Changing a minibinder against a Novosphingobium histidine kinase

The starting design is a 93-residue minibinder that lays its third strand along a target strand and rests its second helix on the surface alongside. The target is a histidine kinase from an unclassified Novosphingobium, possibly just one domain of it. Every structure and effect here is predicted, and none comes from a binding measurement.

Target: MTLTDSAGNPIEVIVRNVSSRGLSAATSGIPPACNDVIRARMDDGRELWGLVRWVKGNLFGVEFDIRA

Starting design: SREERETRALKRLFLRVAREEGAPNFRVEPLPRVNDELEPGGPYAKLFVGLDERGDLAVVIRIAEGSPEDEIRRVARRVVSAFLAFAADVAAQ

Modelled complex:
């Protein structure tokens, strides 16, 4: 799955968990910076925007509000 | 309850996704409240579906060692996308 940071850099990830308030994922590349904005594009073209809340090694967590 | 109905609907949705992607080694299990037993075993991938500690619908994805990468990536992407769409629909109610 590919996420996009605020600079437009792709981040290839495997999602480990997801809920209505956020997700956590592992990347094989460079993880995003804490407090950066992340975009996730769904298969139907909708985009979800979230905030990177933590980074630990190749793992990171994104917070979003699916209602927004 | 409503949460029980939503969880069952998600389980059916994810099983359908796995079938459509041709990934029959994809299991859906209840999300336990606490433990590290969310490790994969056979089959190749497991989805744990239920409520998290905050009471929100959640899915946890665990991938077994040696799983076929292309198959897992296809299903995991669709599962995440399907979950987000479902949760958005639920939130709009």
């Amino acid at each position: 799955m590919t996420l996009t940071d605020s600079a437009g850099n792709p981040i290839e990830v495997i999602v480990r968990n997801v809920s209505s308030r956020g997700l956590s994922a592992a990347t094989s590349g460079i993880p995003p910076a804490c407090n950066d904005v992340i975009r996730a594009r769904m298969d139907d073209g909708r985009e979800l925007w979230g905030l990177v809340r933590w980074v630990k090694g190749n793992l990171f967590g994104v917070e979003f509000d699916i209602r927004a | 309850s409503r949460e029980e109905r939503e969880t069952r609907a998600l389980k059916r949705l994810f099983l359908r996704v796995a079938r459509e992607e041709g990934a029959p080694n994809f299991r859906v299990e209840p999300l336990p409240r606490v433990n590290d037993e969310l490790e994969p075993g056979g089959p190749y991938a497991k989805l744990f579906v239920g409520l998290d500690e905050r009471g929100d619908l959640a899915v946890v994805i665990r991938i077994a060692e040696g799983s076929p990468e292309d198959e897992i990536r296809r299903v995991a992407r669709r599962v995440v996308s399907a979950f987000l769409a479902f949760a958005a629909d639920v939130a709009a109610q």

Binder Val59 and Ile61 make backbone hydrogen bonds with target Val18 and Arg16, while binder Leu84 sits among target Val18, Met42, Leu48 and Phe64. Each mutant is compared with the template, the best design so far. Changed residues always belong to the binder, and the partners named for them belong to the target.

What happens on changing Ala88 to Leu, where the helix rests on target Ile66?

Result: The change is expected to reduce affinity sharply. No reliable binding pose emerges, so contacts cannot explain the loss, and the starting design remains the template.

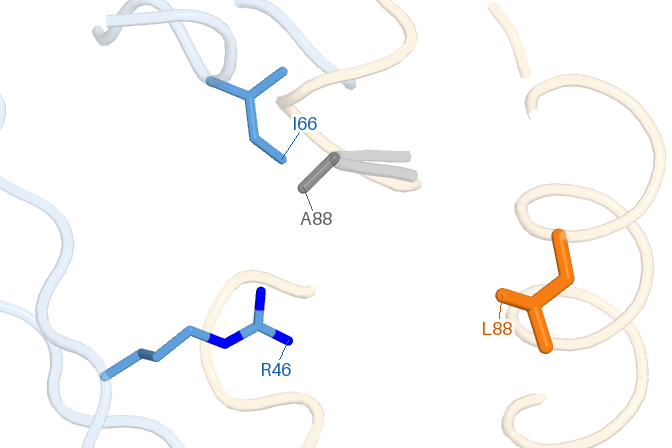
Ala88 to Leu, overlaid on the template's pose near target Arg46 and Ile66, with the old side chain gray, the new one orange and target residues blue. In every panel, a dashed line is a polar contact in that particular model; some don't hold up in repeat predictions, and the text doesn't count them.

What about Arg54 to Asn, in a loop where the arginine lies against the likewise positive target Arg21?

Result: A large reduction in affinity is expected. Removing a repulsion might seem helpful, but the mutant finds no convincing pose and the cause is unclear.

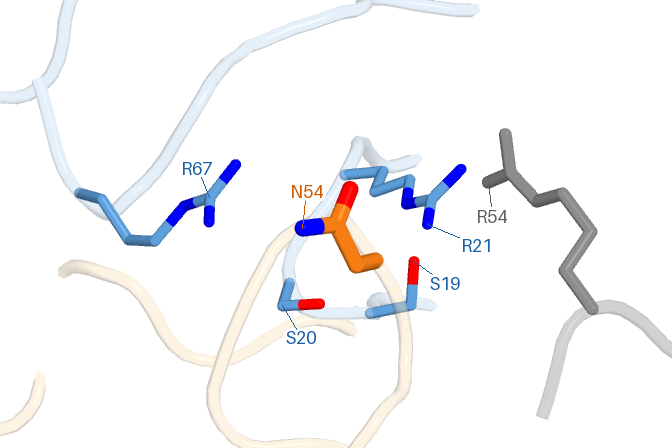
Arg54 to Asn, overlaid on the template's pose near target Ser19, Ser20, Arg21 and Arg67.

How do Asp56 to Pro, Arg62 to Glu and Ser81 to Glu fare together? Asp56 forms a salt bridge with target Arg21, while Arg62 and Ser81 hydrogen-bond to the backbones of Arg16 and Asp43.

Result: They are expected to reduce affinity greatly, and the placement becomes uncertain. Proline cannot keep the salt bridge, and Glu81 would bring negative charge near target Asp43; either could contribute.

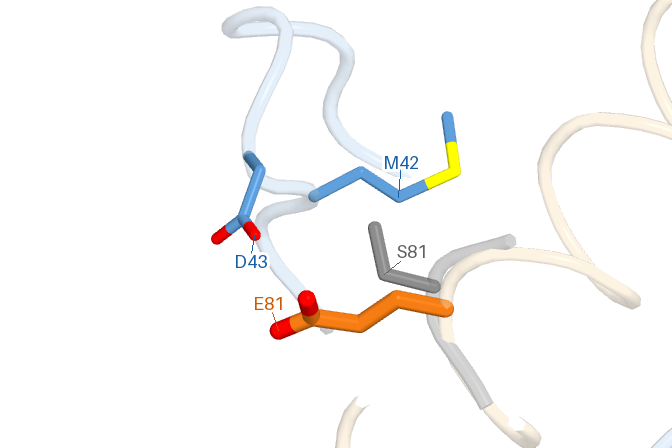
Ser81 to Glu, with target Met42 and Asp43.

What follows from Val60 to Ala, Arg62 to His and Ser81 to Asp? Val60 packs against target Asn17, and the other two bond to the target backbone at Arg16 and Asp43.

Result: This mutant is expected to reduce affinity. Ala60 only grazes the target, His62 has no lasting contact, and Asp81 sits against target Asp43. Lost contacts and charge repulsion probably share the blame.

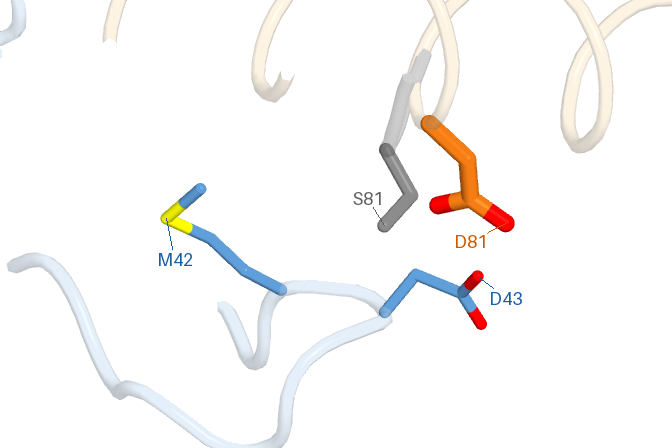
Ser81 to Asp, with target Met42 and Asp43.

How does the binder respond to Ile61 to Val, Arg78 to Asp and Ala87 to Ser? Besides its backbone bond, Ile61 packs on target Val15. Arg78 just brushes Asp43, and Ala87 brushes Ser20 and Ile66.

Result: The set is expected to reduce affinity markedly, with no dependable pose. Shorter valine may pack less well, and Asp78 may repel target Asp43, but neither effect is isolated.

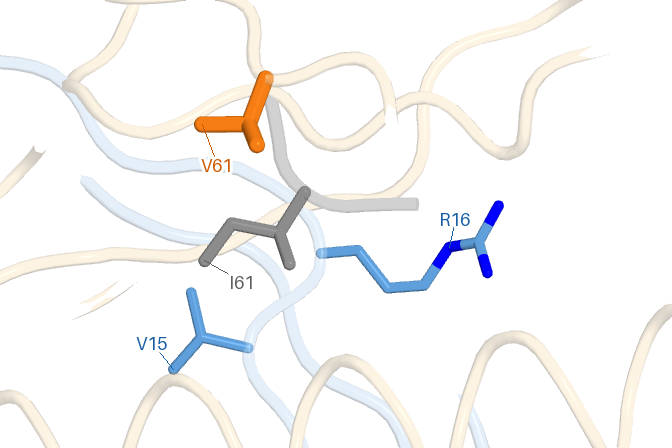
Ile61 to Val, overlaid on the template's pose by target Val15 and Arg16.

What of Asp56 to Asn, Ala58 to Val and Arg62 to Glu, along the pairing strand? The original residues contact target Arg21, Ser19 and Arg16, respectively.

Result: Expect a steep reduction in affinity. The mutant has no trustworthy pose. Asparagine keeps the shape of aspartate but lacks the charge for a salt bridge, which is one possible cause among these changes.

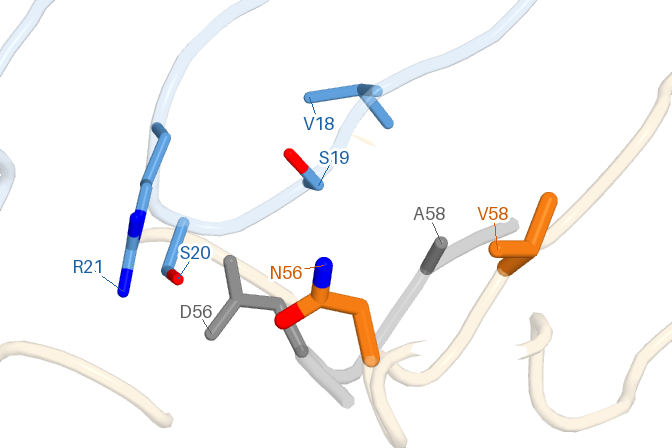
Asp56 to Asn and Ala58 to Val, overlaid on the template's pose along target Val18 to Arg21.

What if Arg54 to Asn comes with Ala76 to Asn and Ala85 to Ser? Arg54 lies against target Arg21, Ala76 has no regular partner, and Ala85 skims Met42 and Arg46.

Result: The combination is expected to enhance affinity and becomes the template. Asn76 packs on target Ile14 and Val15 and hydrogen-bonds to the Val15 backbone. Ser85 bonds to Asp44 and, through a backbone hydrogen bond, to Arg46. Asn54 makes no steady contact. The strand pairing extends to binder Leu57 and target Ser20, though binder Arg62 loses its backbone bond. Since Asn54 alone fared badly, the new polar helix contacts are the likelier source of the gain.

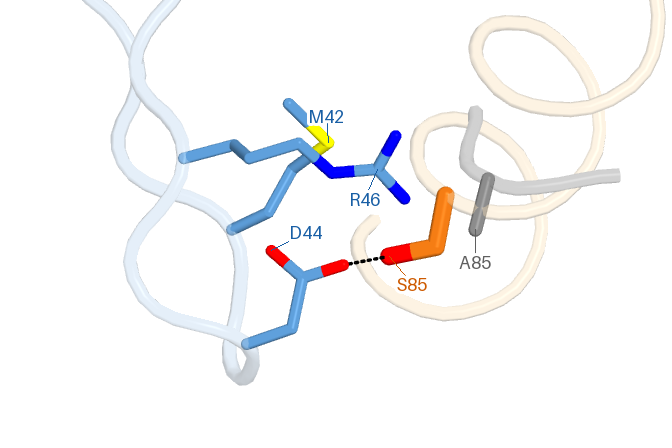
Ala85 to Ser, with target Met42, Asp44 and Arg46.

What comes of Leu15 to Glu, at a first-helix position with no sustained target contact?

Result: This single change is expected to enhance affinity, and it is carried forward. Glu15 also stays clear of the target, so the contacts offer no explanation.

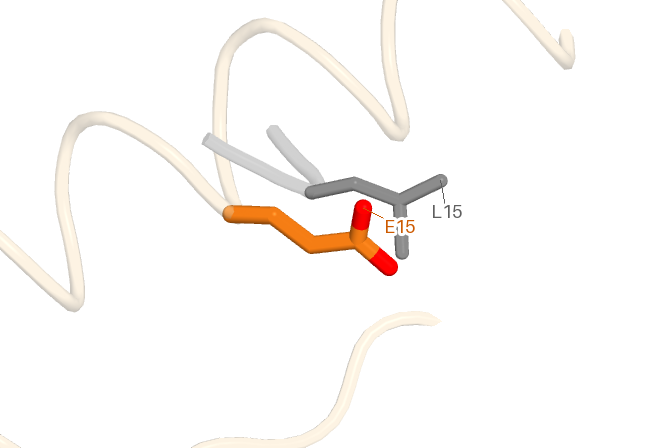
Leu15 to Glu, with no target residue near enough to draw.

How do Leu57 to Gln, Phe83 to Glu and Leu84 to Asn play out? Leu57 pairs with target Ser20 through its backbone, Phe83 covers Val18 and Ser19, and Leu84 touches Met42, Leu48 and Phe64.

Result: They are expected to reduce affinity severely, and no credible pose remains. Polar side chains are costly to bury and probably suit this largely hydrophobic patch poorly.

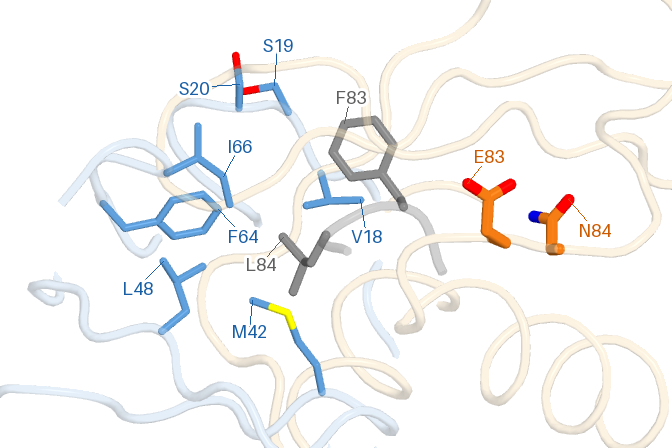
Leu84 to Asn and Phe83 to Glu, overlaid on the template's pose near target Val18, Met42, Leu48 and Phe64.

And Leu84 to Phe alone, at that same site against target Met42, Leu48 and Phe64?

Result: Here a large reduction in affinity is expected. The ring keeps those partners and also reaches Val18, Leu23 and Ile66. However, binder Ser85 loses target Asp44, Ala88 loses Ile66, and Asp89 loses its salt bridge with Arg46. The extra bulk seems to displace the end of the helix, so a residue can touch more while the design does worse.

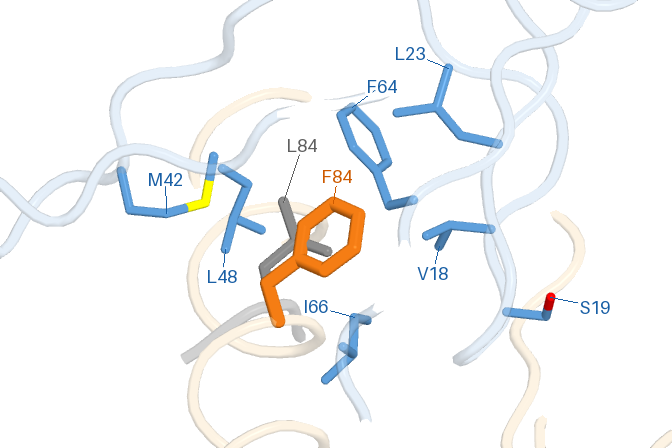
Leu84 to Phe, with target Val18, Leu23, Met42, Leu48, Phe64 and Ile66.

What happens when Gly41 to Thr and Ala45 to Ser accompany Ala88 to Leu? Of the old residues, only Ala88 holds a target contact, with Ile66.

Result: This mutant is expected to enhance affinity and takes over as the template. Leu88 spans target Met42, Arg46 and Ile66, and binder Ala87 now packs on Ile66. Thr41 and Ser45 make no lasting contact. Leucine did poorly in the starting design, so its fit apparently depends on context, whether these companions or the changes kept earlier.

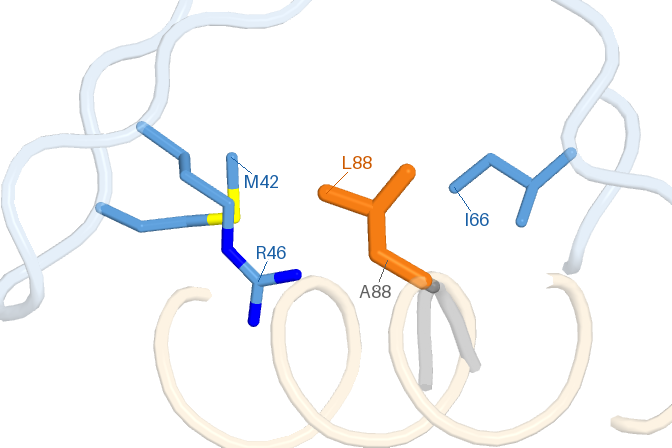
Ala88 to Leu, with target Met42, Arg46 and Ile66.

What is the effect of Asp52 to Arg, Val60 to Ala and Phe83 to Leu? Asp52 grazes target Ser19, Val60 rests on Asn17, and Phe83 covers Val18 and Ser19.

Result: The changes are expected to reduce affinity by a wide margin. Arg52 and Ala60 hardly reach the target, and Leu83 keeps only Val18. Despite some new contacts elsewhere, binder Leu57 and Ala58 lose target Ser20 and Ser19, suggesting that this end of the strand loosens.

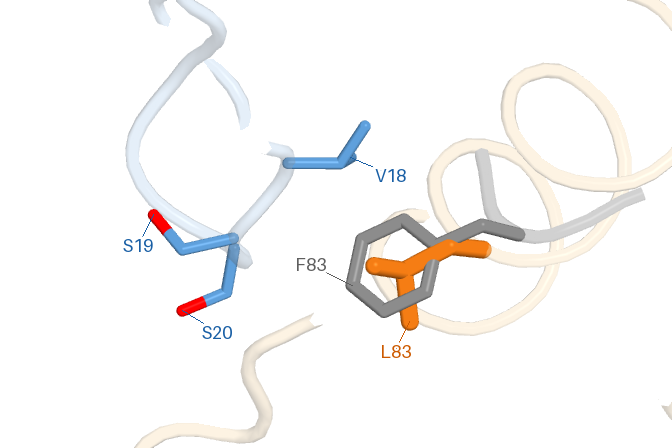
Phe83 to Leu, with target Val18, Ser19 and Ser20.

Where do Pro24 to Glu, Leu47 to Ile and Ala87 to Val lead? Only Ala87 has a steady partner, target Ile66.

Result: Affinity is expected to stay about the same, and the template stands. Val87 meets target Ser20 instead, while Glu24 and Ile47 stay off the interface. Binder Glu39 gains a salt bridge with target Arg16, but binder Leu57 loses its backbone bond and Leu88 loses target Ile66. Gains and losses may cancel.

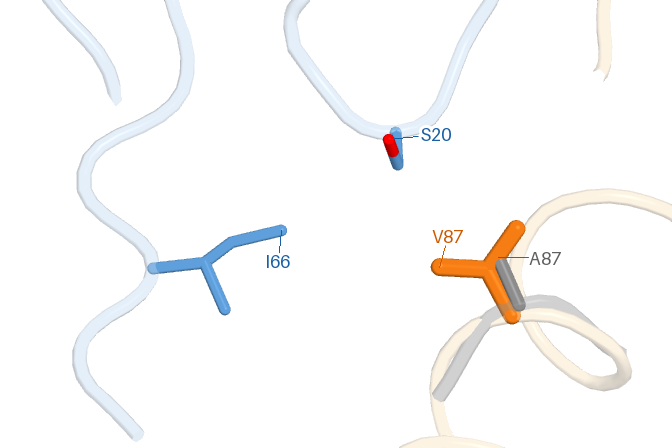
Ala87 to Val, with target Ser20 and Ile66.

What does Val60 to His do, where valine lies against target Asn17?

Result: No real shift in affinity is expected, so valine stays. Histidine packs on the same residue, and binder Arg62 gains a hydrogen bond to it. This site beside a polar partner seems able to take either side chain.

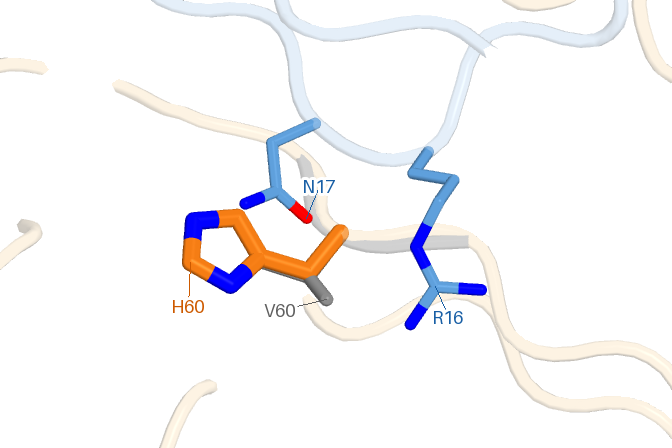
Val60 to His, with target Arg16 and Asn17.

How does Asp56 to Gln fare alone, at the salt bridge with target Arg21?

Result: It is expected to reduce affinity drastically, leaving no reliable pose. Glutamine is longer and neutral. The mutants carrying proline or asparagine here also lacked the charge and fared badly, which suggests that the salt bridge anchors the strand.

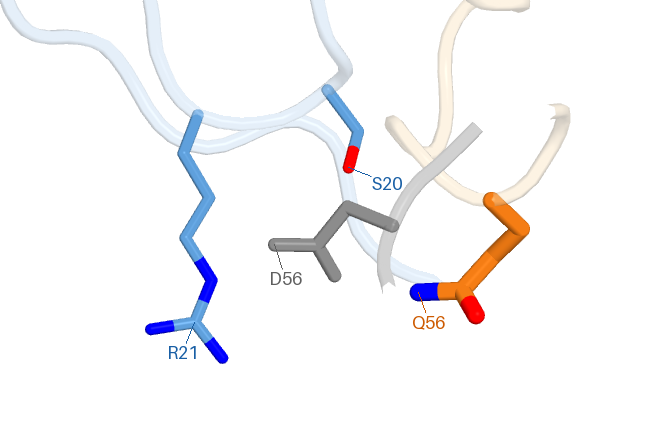
Asp56 to Gln, overlaid on the template's pose by target Ser20 and Arg21.

What about Ala58 to Ser, Ile72 to Met and Arg77 to Leu? Ala58 touches target Ser19 and Ile72 touches Ile14, while Arg77 packs on Met1 and forms a salt bridge with Asp43.

Result: The mutant is expected to reduce affinity. Ser58 and Met72 keep their partners, but Leu77 only skims target Met1 and Val13. The missing salt bridge is the likeliest cause, though it is not tested alone.

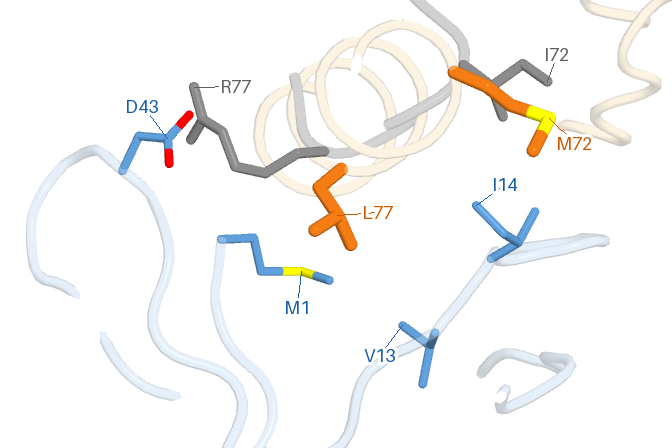
Arg77 to Leu and Ile72 to Met, with target Met1, Val13, Ile14 and Asp43.

What follows from Val59 to Tyr, Val80 to Met and Asp89 to Tyr? Val59 pairs with the backbone of target Val18, Val80 packs on Met1 and Val15, and Asp89 forms a salt bridge with Arg46.

Result: A major reduction in affinity is expected, with no convincing pose. Larger side chains may crowd the interface, and Tyr89 cannot keep the salt bridge.

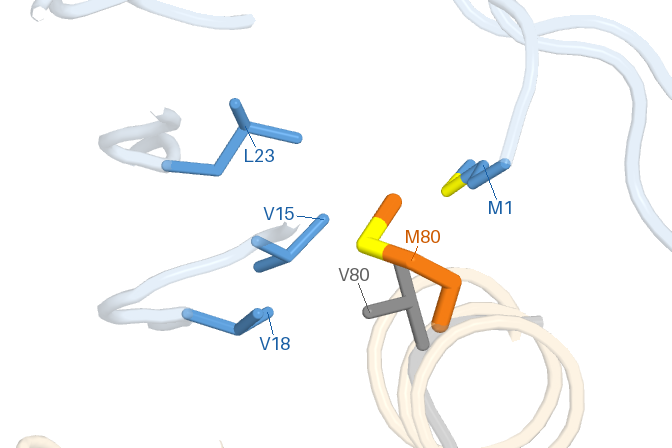
Val80 to Met, with target Met1, Val15, Val18 and Leu23.

The best design overall carries Leu15 to Glu, Gly41 to Thr, Ala45 to Ser, Arg54 to Asn, Ala76 to Asn, Ala85 to Ser and Ala88 to Leu. Its interface is confidently predicted, and together these changes are expected to enhance affinity greatly over the start.

Final design: SREERETRALKRLFERVAREEGAPNFRVEPLPRVNDELEPTGPYSKLFVGLDENGDLAVVIRIAEGSPEDEIRRVNRRVVSAFLSFALDVAAQ

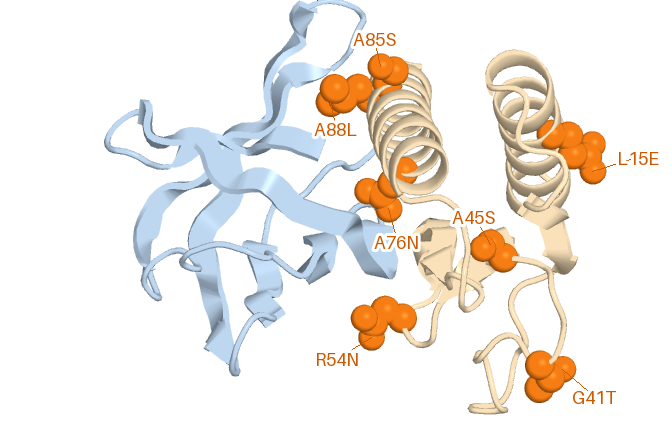
The final complex, with the target pale blue, the binder pale orange and the side chains that differ from the start as orange spheres.

What does this target want from a binder? The predictions favor a strand whose Leu57, Val59 and Ile61 pair with the backbone of target Ser20, Val18 and Arg16, with a negative Asp56 facing target Arg21. Binder position 60 accepts valine or histidine.

On the helix, they favor hydrophobic side chains of the right size: Val80 on target Met1 and Val15, Phe83 over Val18 and Ser19, Leu84 against Met42, Leu48 and Phe64, and, in the improved background, Leu88 by Ile66. Around these, they favor hydrogen bonds from binder Asn76, Ser81 and Ser85, and salt bridges from binder Arg77 to target Asp43 and binder Asp89 to target Arg46.

The clearest things to avoid are replacing binder Asp56 with a neutral residue and enlarging Leu84 to phenylalanine. Combined changes also argue, less firmly, against alanine at binder position 60, polar residues at 83 and 84, and acidic residues near target Asp43.